# Reading a nanobody interface on the KH domain of Era

A leucine on a helix of the target sat at the centre of the starting interface, surrounded by side chains from the binder's framework and loops. The target was the type-2 KH domain of the GTPase Era from Campylobacter fetus subsp. fetus, and the binder was a 115-residue nanobody.

Target sequence: VSDEVPYSTDVNVDKVVEKQNITEIYATIITDNEHHKAILIGKNGQTIKRIGINARKIINTLLNNKIFLKINVKIDK

Starting nanobody: EVQLVESGGGLVQTGDSLRLSCAASGSLSDNVIMAWFRQAPGKQRELVARVFSSGSAYYADFAKVRFTISRDTAKQTVYLQMSSLRPEDTAVYYCAVFLNLRLYWGQGTQVTVSS

Computed backbone of the complex, before any changes:
Amino acid sequence: VSDEVPYSTDVNVDKVVEKQNITEIYATIITDNEHHKAILIGKNGQTIKRIGINARKIINTLLNNKIFLKINVKIDK
Amino acid sequence: EVQLVESGGGLVQTGDSLRLSCAASGSLSDNVIMAWFRQAPGKQRELVARVFSSGSAYYADFAKVRFTISRDTAKQTVYLQMSSLRPEDTAVYYCAVFLNLRLYWGQGTQVTVSS
């Protein structure tokens, strides 16, 4: 059984808010069923936490201020 | 899936200008961040400039005066206008797009500035 996200997973950046000292980014990972959602979240949320850490590292290469990143996981057929 | 194709690089002389272009294929979301990076031989890849979908831009210190980032939303294209080029600007310039919580890279375009 794979612990990895399928390549076909859609991710939407819903909103980017530029504040004085912080940039807020809101994103939704869209998956097609509960099984894939459970894989994305992982045991005790460990997988989604690591996805967030990696995403913040990437965003830090692009931004000059602090980052707030919120990631939701949604099922949509 | 997004693919990025850079163009506009080449060999130029000190003081010349160049305009780099990067066209994105595939669907981009409304909130994409587009950027230019560069990597000189023996150095780390470094941010040159990035632009939000809003048009808000940020420049590295070395680029603030001489370079301008812009985008054409209809063409899904980001540009880097470089002026007053110097030999130290010699590098491979990479287009990058932050999309799907990932950073997608173009293949790079060589800019060489001779004395």
């Amino acid at each position: 059984v794979s612990d990895e996200v399928p390549y076909s997973t859609d991710v939407n950046v819903d909103k980017v808010v530029e504040k004085q000292n912080i940039t807020e980014i809101y994103a939704t990972i869209i998956t097609d069923n509960e099984h894939h959602k459970a894989i994305l979240i992982g045991k005790n949320g460990q997988t989604i936490k690591r996805i967030g850490i990696n995403a913040r590292k990437i965003i830090n290469t692009l931004l000059n201020n602090k980052i707030f990143l919120k990631i939701n996981v949604k099922i949509d057929k | 899936e997004v693919q990025l194709v850079e163009s506009g690089g080449g060999l130029v002389q000190t003081g010349d200008s160049l305009r780099l272009s990067c066209a994105a294929s595939g669907s981009l979301s409304d909130n994409v961040i587009m950027a230019w990076f560069r990597q000189a031989p023996g150095k780390q890849r470094e941010l040159v400039a990035r632009v939000f979908s809003s048009g808000s831009a940020y420049y590295a210190d070395f680029a603030k005066v001489r370079f301008t980032i812009s985008r054409d939303t209809a063409k899904q294209t980001v540009y880097l206008q470089m002026s007053s080029l110097r030999p130290e600007d010699t590098a491979v310039y990479y287009c990058a797009v932050f999309l799907n919580l990932r950073l997608y890279w173009g293949q790079g375009t060589q800019v060489t500035v001779s004395s």

All structures and outcomes here were computed by a predictive model, and none was confirmed by experiment. Numbering runs sequentially along each chain and follows no antibody scheme.

The site combined a greasy helical face (target Ile58, Ile59 and Leu62), the loop after it (Leu63, Asn64) and neighbouring strands carrying Val11, Val13 and Glu18. Each mutant was compared with the parent sequence, meaning the best design up to that point. Substitutions always refer to the binder.

## 1. I33V

Ile33, in CDR1, only grazed target Leu62. The predicted outcome of I33V, set against the parent sequence, was a large loss. The model could not place the mutant with confidence. So light a contact does not explain the result, though Ile33 may have helped support the binder's own loops.

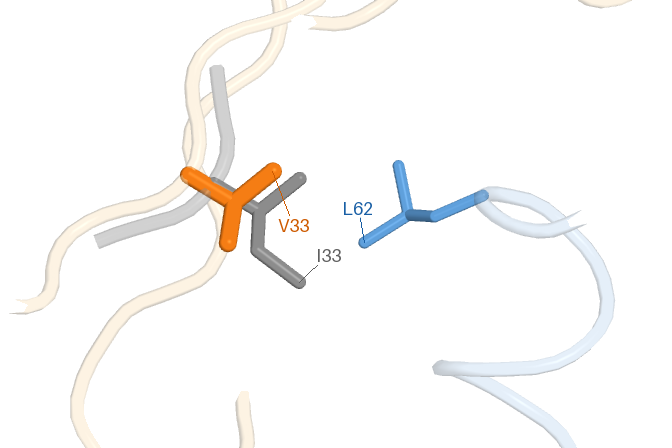
I33V near target Leu62, with the old side chain in gray, the new one in orange and target residues in blue. In every panel, a dashed line is a polar contact in that particular model; the text counts only contacts that most of the models share.

## 2. L103F

Leu103, in CDR3, rested against target Ile58 and Leu62. For L103F, the prediction was a steep loss of affinity, and no reliable bound structure emerged. Phenylalanine is also hydrophobic, so shape was the likelier problem: a broad, rigid ring may not fit where leucine met the helix.

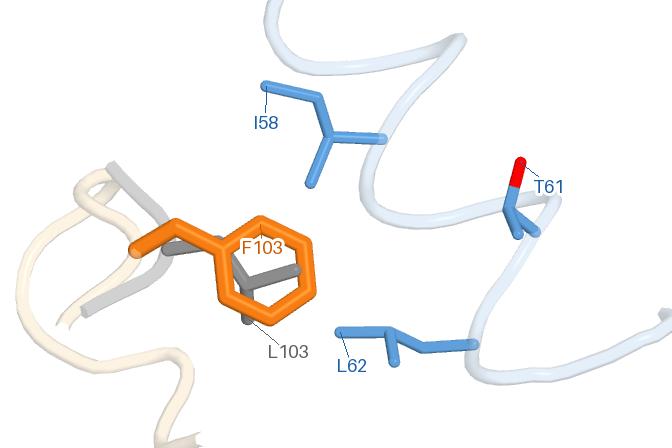
L103F beside target Ile58, Thr61 and Leu62.

## 3. R50W

Arg50, in CDR2, hydrogen-bonded to target Asn64 and to the backbone of target Leu62. By the model's reckoning, R50W was a far weaker binder than the parent sequence. Its placement was too uncertain to read contacts from. Tryptophan probably lacked the flexibility and polar reach of arginine at the end of the helix.

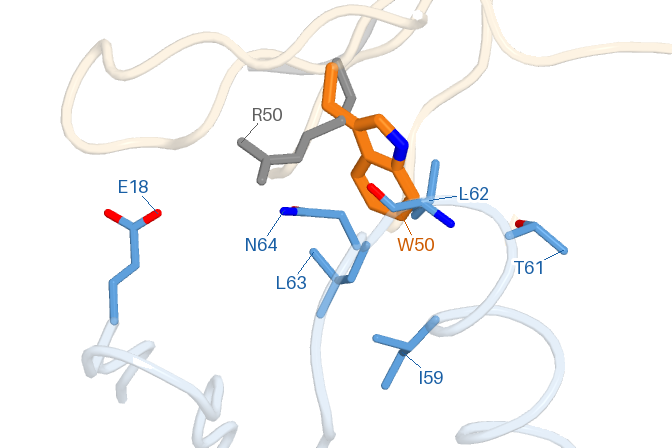
R50W, laid onto the earlier design's pose, with target Leu62, Leu63 and Asn64 among the residues drawn.

## 4. I33M

This mutant replaced Ile33, with its marginal contact to target Leu62, by the longer, unbranched methionine. Under I33M, predicted affinity went down sharply, and the model found no convincing complex. With valine and methionine both faring badly, the position appeared to need isoleucine's particular size and branching, for reasons the contacts did not reveal.

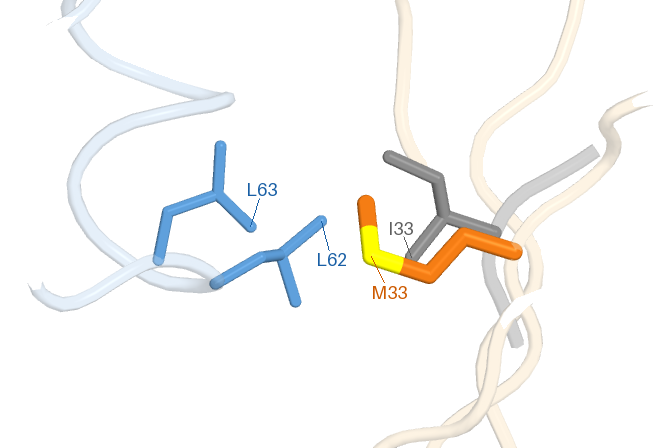
I33M near target Leu62 and Leu63.

## 5. S54T/S56P

In CDR2, Ser54 brushed target Glu18 and Ser56 hydrogen-bonded to it. Introducing S54T/S56P gave looser predicted binding. Neither new residue kept a consistent contact with the target. Proline has no hydroxyl or backbone NH to offer a carboxylate, which could account for the loss, but the threonine may have contributed too.

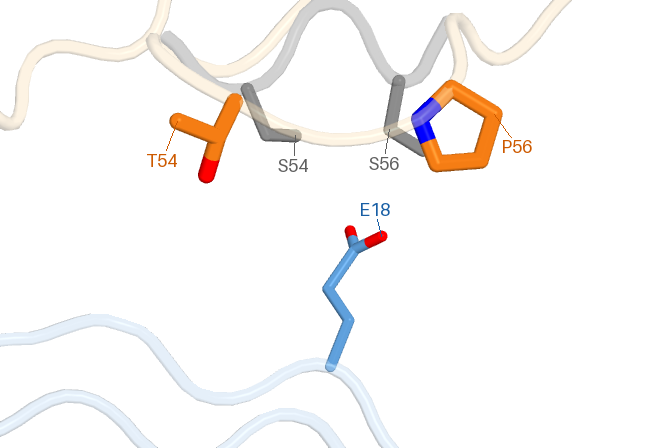
S54T/S56P near target Glu18.

## 6. S53A/F98L

Ser53, in CDR2, had no lasting target contact, while Phe98, in CDR3, lay against target Ile58, Ile59 and Leu62. Placed in the parent sequence, S53A/F98L shifted predicted binding favorably, and this mutant became the new parent.

Ala53 stayed off the target, and Leu98 touched target Ile59 and Leu62. Binder Asn31 gained contact with target Val16, while binder Asn100 reached target Asn12 and bonded to the backbone of target Val11. Binder Leu47 and Arg50 gave up their links to target Leu62, and binder Leu101 left target Ile29. A smaller residue at 98 may have let the binder settle toward the strand, though neither substitution was tested alone.

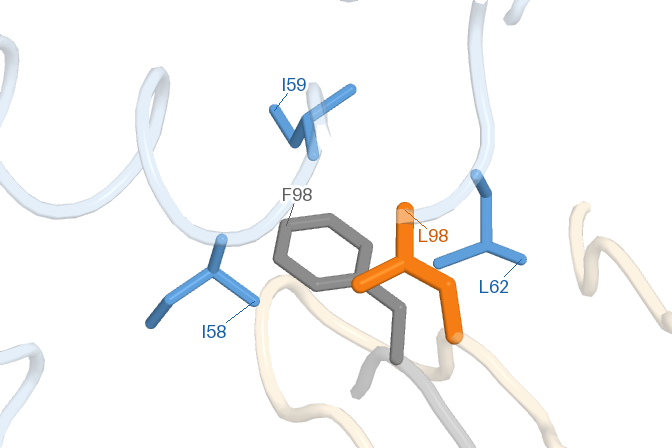
F98L against target Ile58, Ile59 and Leu62.

## 7. S56A

Ser56 still hydrogen-bonded to target Glu18, and alanine removed just its hydroxyl. Relative to the parent sequence, the computed outcome for S56A was a loss. Ala56 hardly reached the glutamate, and a restored bond from binder Arg50 to the backbone of target Leu62 did not compensate. This single substitution suggested that the hydroxyl-to-carboxylate bond was worth keeping.

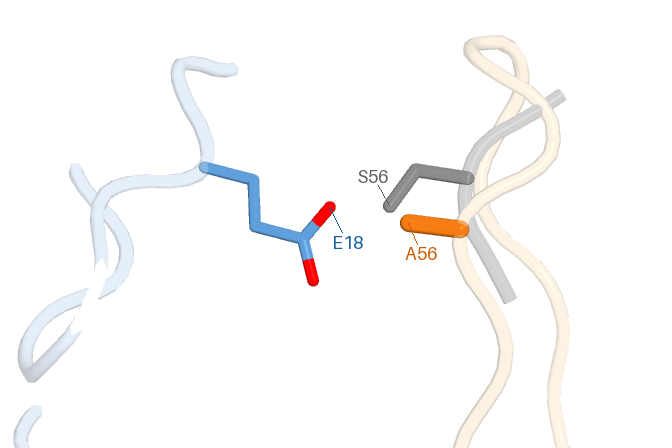
S56A beside target Glu18.

## 8. S56F/L101V

Ser56 bonded to target Glu18, and Leu101, in CDR3, nestled against target Val11, Val13 and Ala27. The prediction for S56F/L101V was a severe loss of affinity, with no trustworthy pose. Phenylalanine could not supply the serine's hydrogen bond, and valine may have been too short for the hydrophobic patch. Their shares of the loss could not be separated.

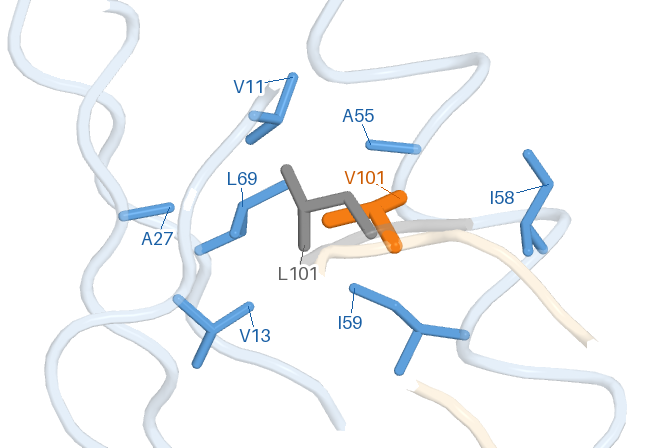
L101V with target Val11, Val13, Ala27 and neighbouring helix residues.

## 9. L98Y

Leu98 sat on target Ile59 and Leu62. The model rated L98Y a weaker binder than the parent sequence. Tyr98 touched both residues and added target Ile58, much as phenylalanine had. Binder Leu47 and Leu101 also picked up contacts, but binder Asn31, Ile33 and Arg50 lost theirs with target Val16, Leu62 and Leu63, respectively. An aromatic ring here seemed to improve local coverage at the expense of the fit elsewhere.

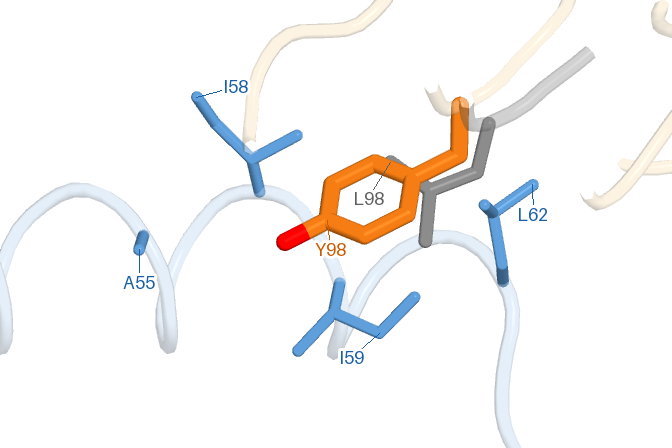
L98Y against target Ala55, Ile58, Ile59 and Leu62.

## 10. N100D

Asn100, in CDR3, hydrogen-bonded to the backbone of target Val11 and Val13 and leaned on target Val11 and Asn12. Under N100D, predicted affinity held roughly steady, and the parent sequence was kept. Asp100 preserved the packing and the Val13 bond but lost the Val11 bond. The similar shape apparently mattered more than that bond or the added charge.

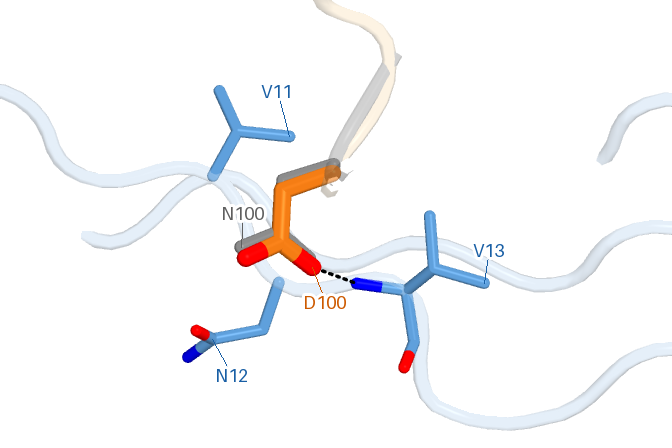
N100D alongside target Val11, Asn12 and Val13.

## 11. Y58F

Tyr58, in CDR2, both lay against target Asn64 and hydrogen-bonded to it. With Y58F introduced, modelled binding stayed about the same, so the parent sequence stood. Phe58 kept the packing without the bond. The hydroxyl therefore seemed dispensable, perhaps because water can satisfy an exposed asparagine just as well.

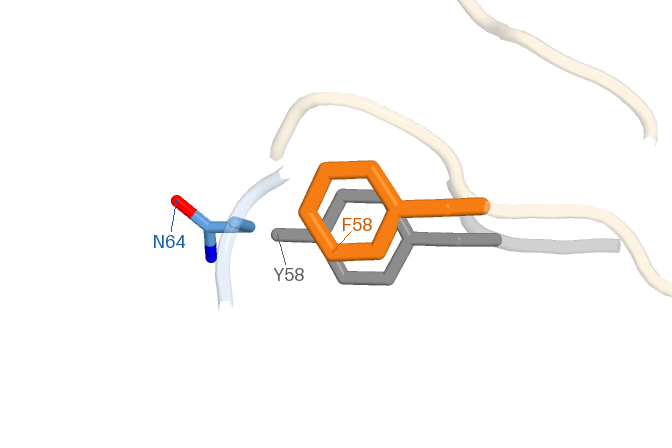
Y58F beside target Asn64.

## 12. F52S/L101N

Phe52, in CDR2, covered target Glu18, Thr23 and Leu63, while Leu101 met target Val11, Val13 and Ala27. Together, F52S/L101N shifted predicted binding very unfavorably, and the model could not settle on a bound arrangement. Both substitutions traded a hydrophobic side chain for a polar one, probably stripping nonpolar packing from separate parts of the site. Either could have dominated.

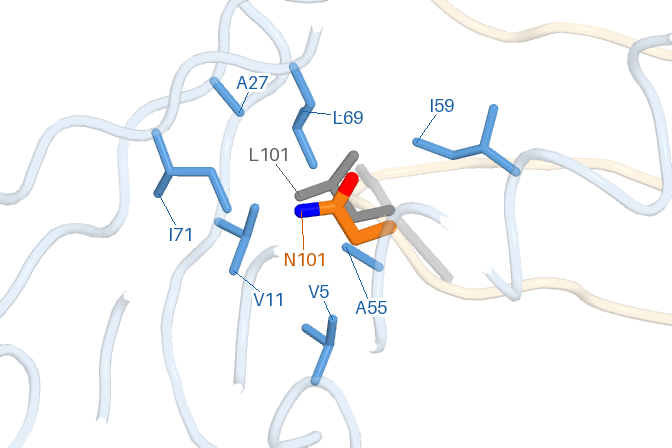
L101N, laid onto the earlier design's pose, with target Val11, Ala27, Ala55 and Ile59 among the residues drawn.

## 13. L101F/R102K

Leu101 occupied the patch at target Val11, Val13 and Ala27. Its neighbour Arg102 lay against target Tyr7 and hydrogen-bonded to the backbone of target Pro6 and Tyr7. The predicted result of L101F/R102K was a loss against the parent sequence.

Phe101 spread over target Val11, Ala27, Ile51, Ala55 and Ile71, but Lys102 only skimmed target Glu4 and Ile58. Binder Asn31 lost its contacts with target Asp14 and Val16, and binder Asn100 its packing on target Val11, while binder Phe52 gained target Val16. The ring may have displaced CDR3, or lysine may have held the target's N-terminal loop less well.

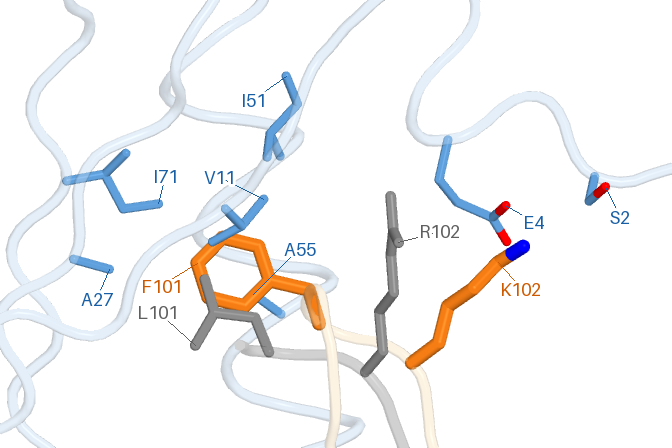
L101F/R102K with target Glu4, Val11, Ala27, Ile51, Ala55 and Ile71.

## 14. S56K/R102K

Ser56 bonded to target Glu18, and Arg102 to the backbone of target Pro6 and Tyr7. For S56K/R102K, the model predicted a loss of affinity. Lys56 made only glancing contact with the glutamate despite its opposite charge. Lys102 kept its hold on target Tyr7 but not Pro6.

Binder Phe52 traded target Leu63 for Val16, which binder Asn31 lost, and binder Trp105 gained target Thr61. Since S56A alone had been costly, losing the serine could explain this result, leaving the effect of R102K uncertain.

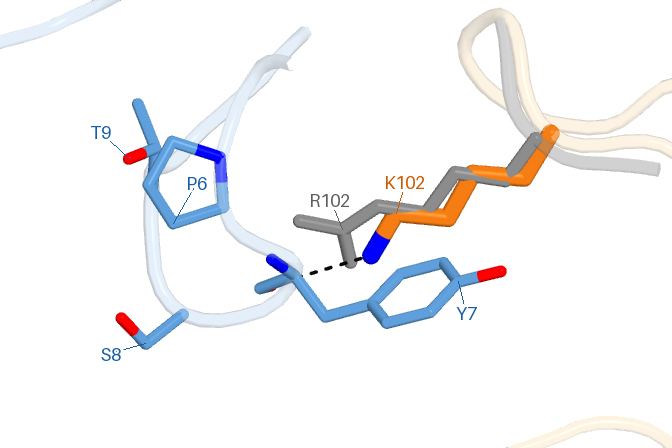
R102K beside target Pro6, Tyr7, Ser8 and Thr9.

## 15. F52M

Phe52 spanned target Glu18, Thr23 and Leu63. By the model's estimate, F52M was a stronger binder than the parent sequence, and it was carried forward. Met52 retained target Glu18 and Leu63 but left Thr23, and binder Asn31 lost its bond to the backbone of target Asp14. These thinner contacts do not explain the gain. Possibly a flexible, still hydrophobic chain fitted more comfortably than a ring.

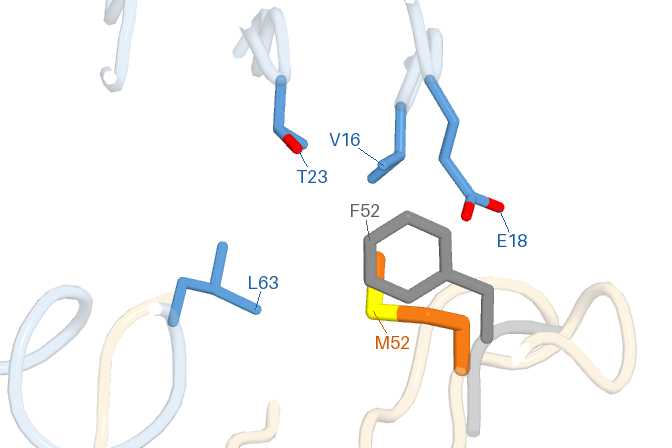
F52M among target Val16, Glu18, Thr23 and Leu63.

## 16. L99D

Leu99, in CDR3, made no persistent contact with the target. Under L99D, predicted affinity went up, and this mutant became the parent. Asp99 also stayed clear of the target, but binder Ile33 gained target Leu63, binder Ala35 gained target Leu62 and binder Phe37 gained target Thr61. Binder Leu98 lost target Leu62. The effect was presumably indirect, perhaps a change in CDR3 shape that seated the helix better.

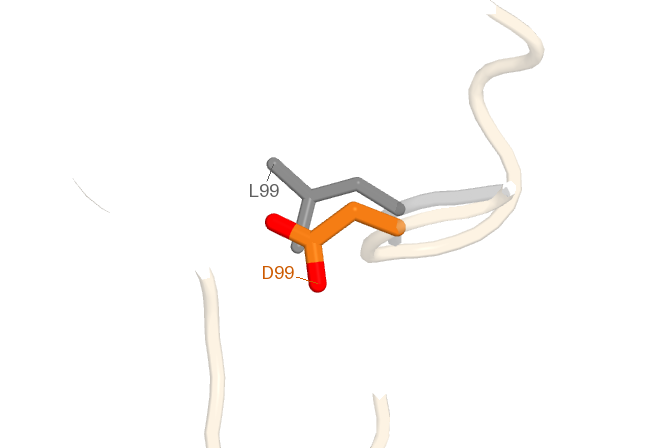
L99D, with no target residue close enough to be drawn.

## 17. V32P

Val32, in CDR1, had no regular contact with the target. Introducing V32P left predicted binding essentially steady, and the substitution was not kept. Pro32 did not engage the target either, while neighbouring Asn31 lost its packing and backbone bond with target Val13. Proline may have rearranged the loop at little net cost.

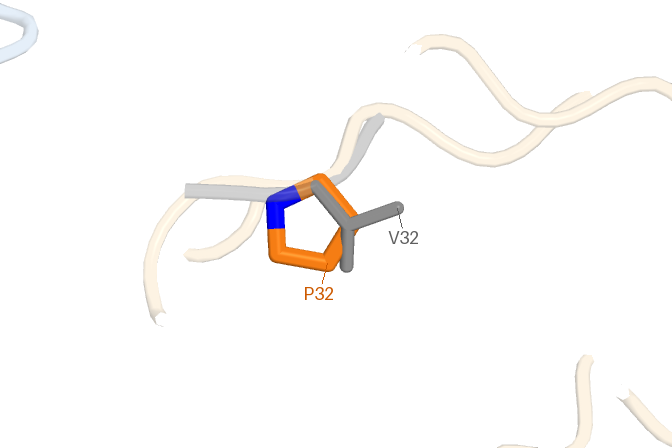
V32P, with no target residue near enough to be shown.

## The final design and what this target wants

The best design overall was mutant 16, carrying F52M/S53A/F98L/L99D. Its predicted binding was far better than that of the starting nanobody, and its interface was modelled with confidence.

Final nanobody: EVQLVESGGGLVQTGDSLRLSCAASGSLSDNVIMAWFRQAPGKQRELVARVMASGSAYYADFAKVRFTISRDTAKQTVYLQMSSLRPEDTAVYYCAVLDNLRLYWGQGTQVTVSS

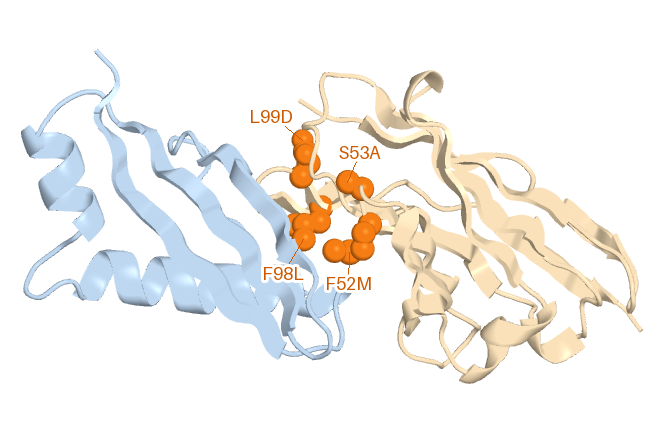
The whole final complex, with the target in pale blue, the binder in pale orange and the side chains that differ from the start as orange spheres.

The predictions favored a closely fitted hydrophobic surface against the target's helix and the loop after it, from Ile58 to Leu63. The binder supplied this through Ile33, Ala35, Phe37, Leu98, Leu103 and Trp105, with Arg50 and Met52 on target Leu63. Binder Leu101 bridged the helix and the strand bearing target Val11 and Val13. Leucine looked safest there, although its replacements were only tested in pairs.

Around that core, the predictions favored a small hydrogen-bond donor at binder position 56 for target Glu18, which binder Ser54 also engaged. Binder Asn31 and Asn100 bonded to the backbone of target Val13, and binder Arg102 to the backbone of target Val5, Tyr7 and Thr9. Binder position 100 tolerated aspartate and 58 tolerated phenylalanine, while 99 did better with aspartate than leucine without touching the target.

The changes to avoid, on these predictions, were aromatic replacements at binder positions 50, 98 and 103, valine or methionine at 33, and loss of the Ser56 hydroxyl. At the helix, the model favored side chains that fitted over those that simply covered more of the target.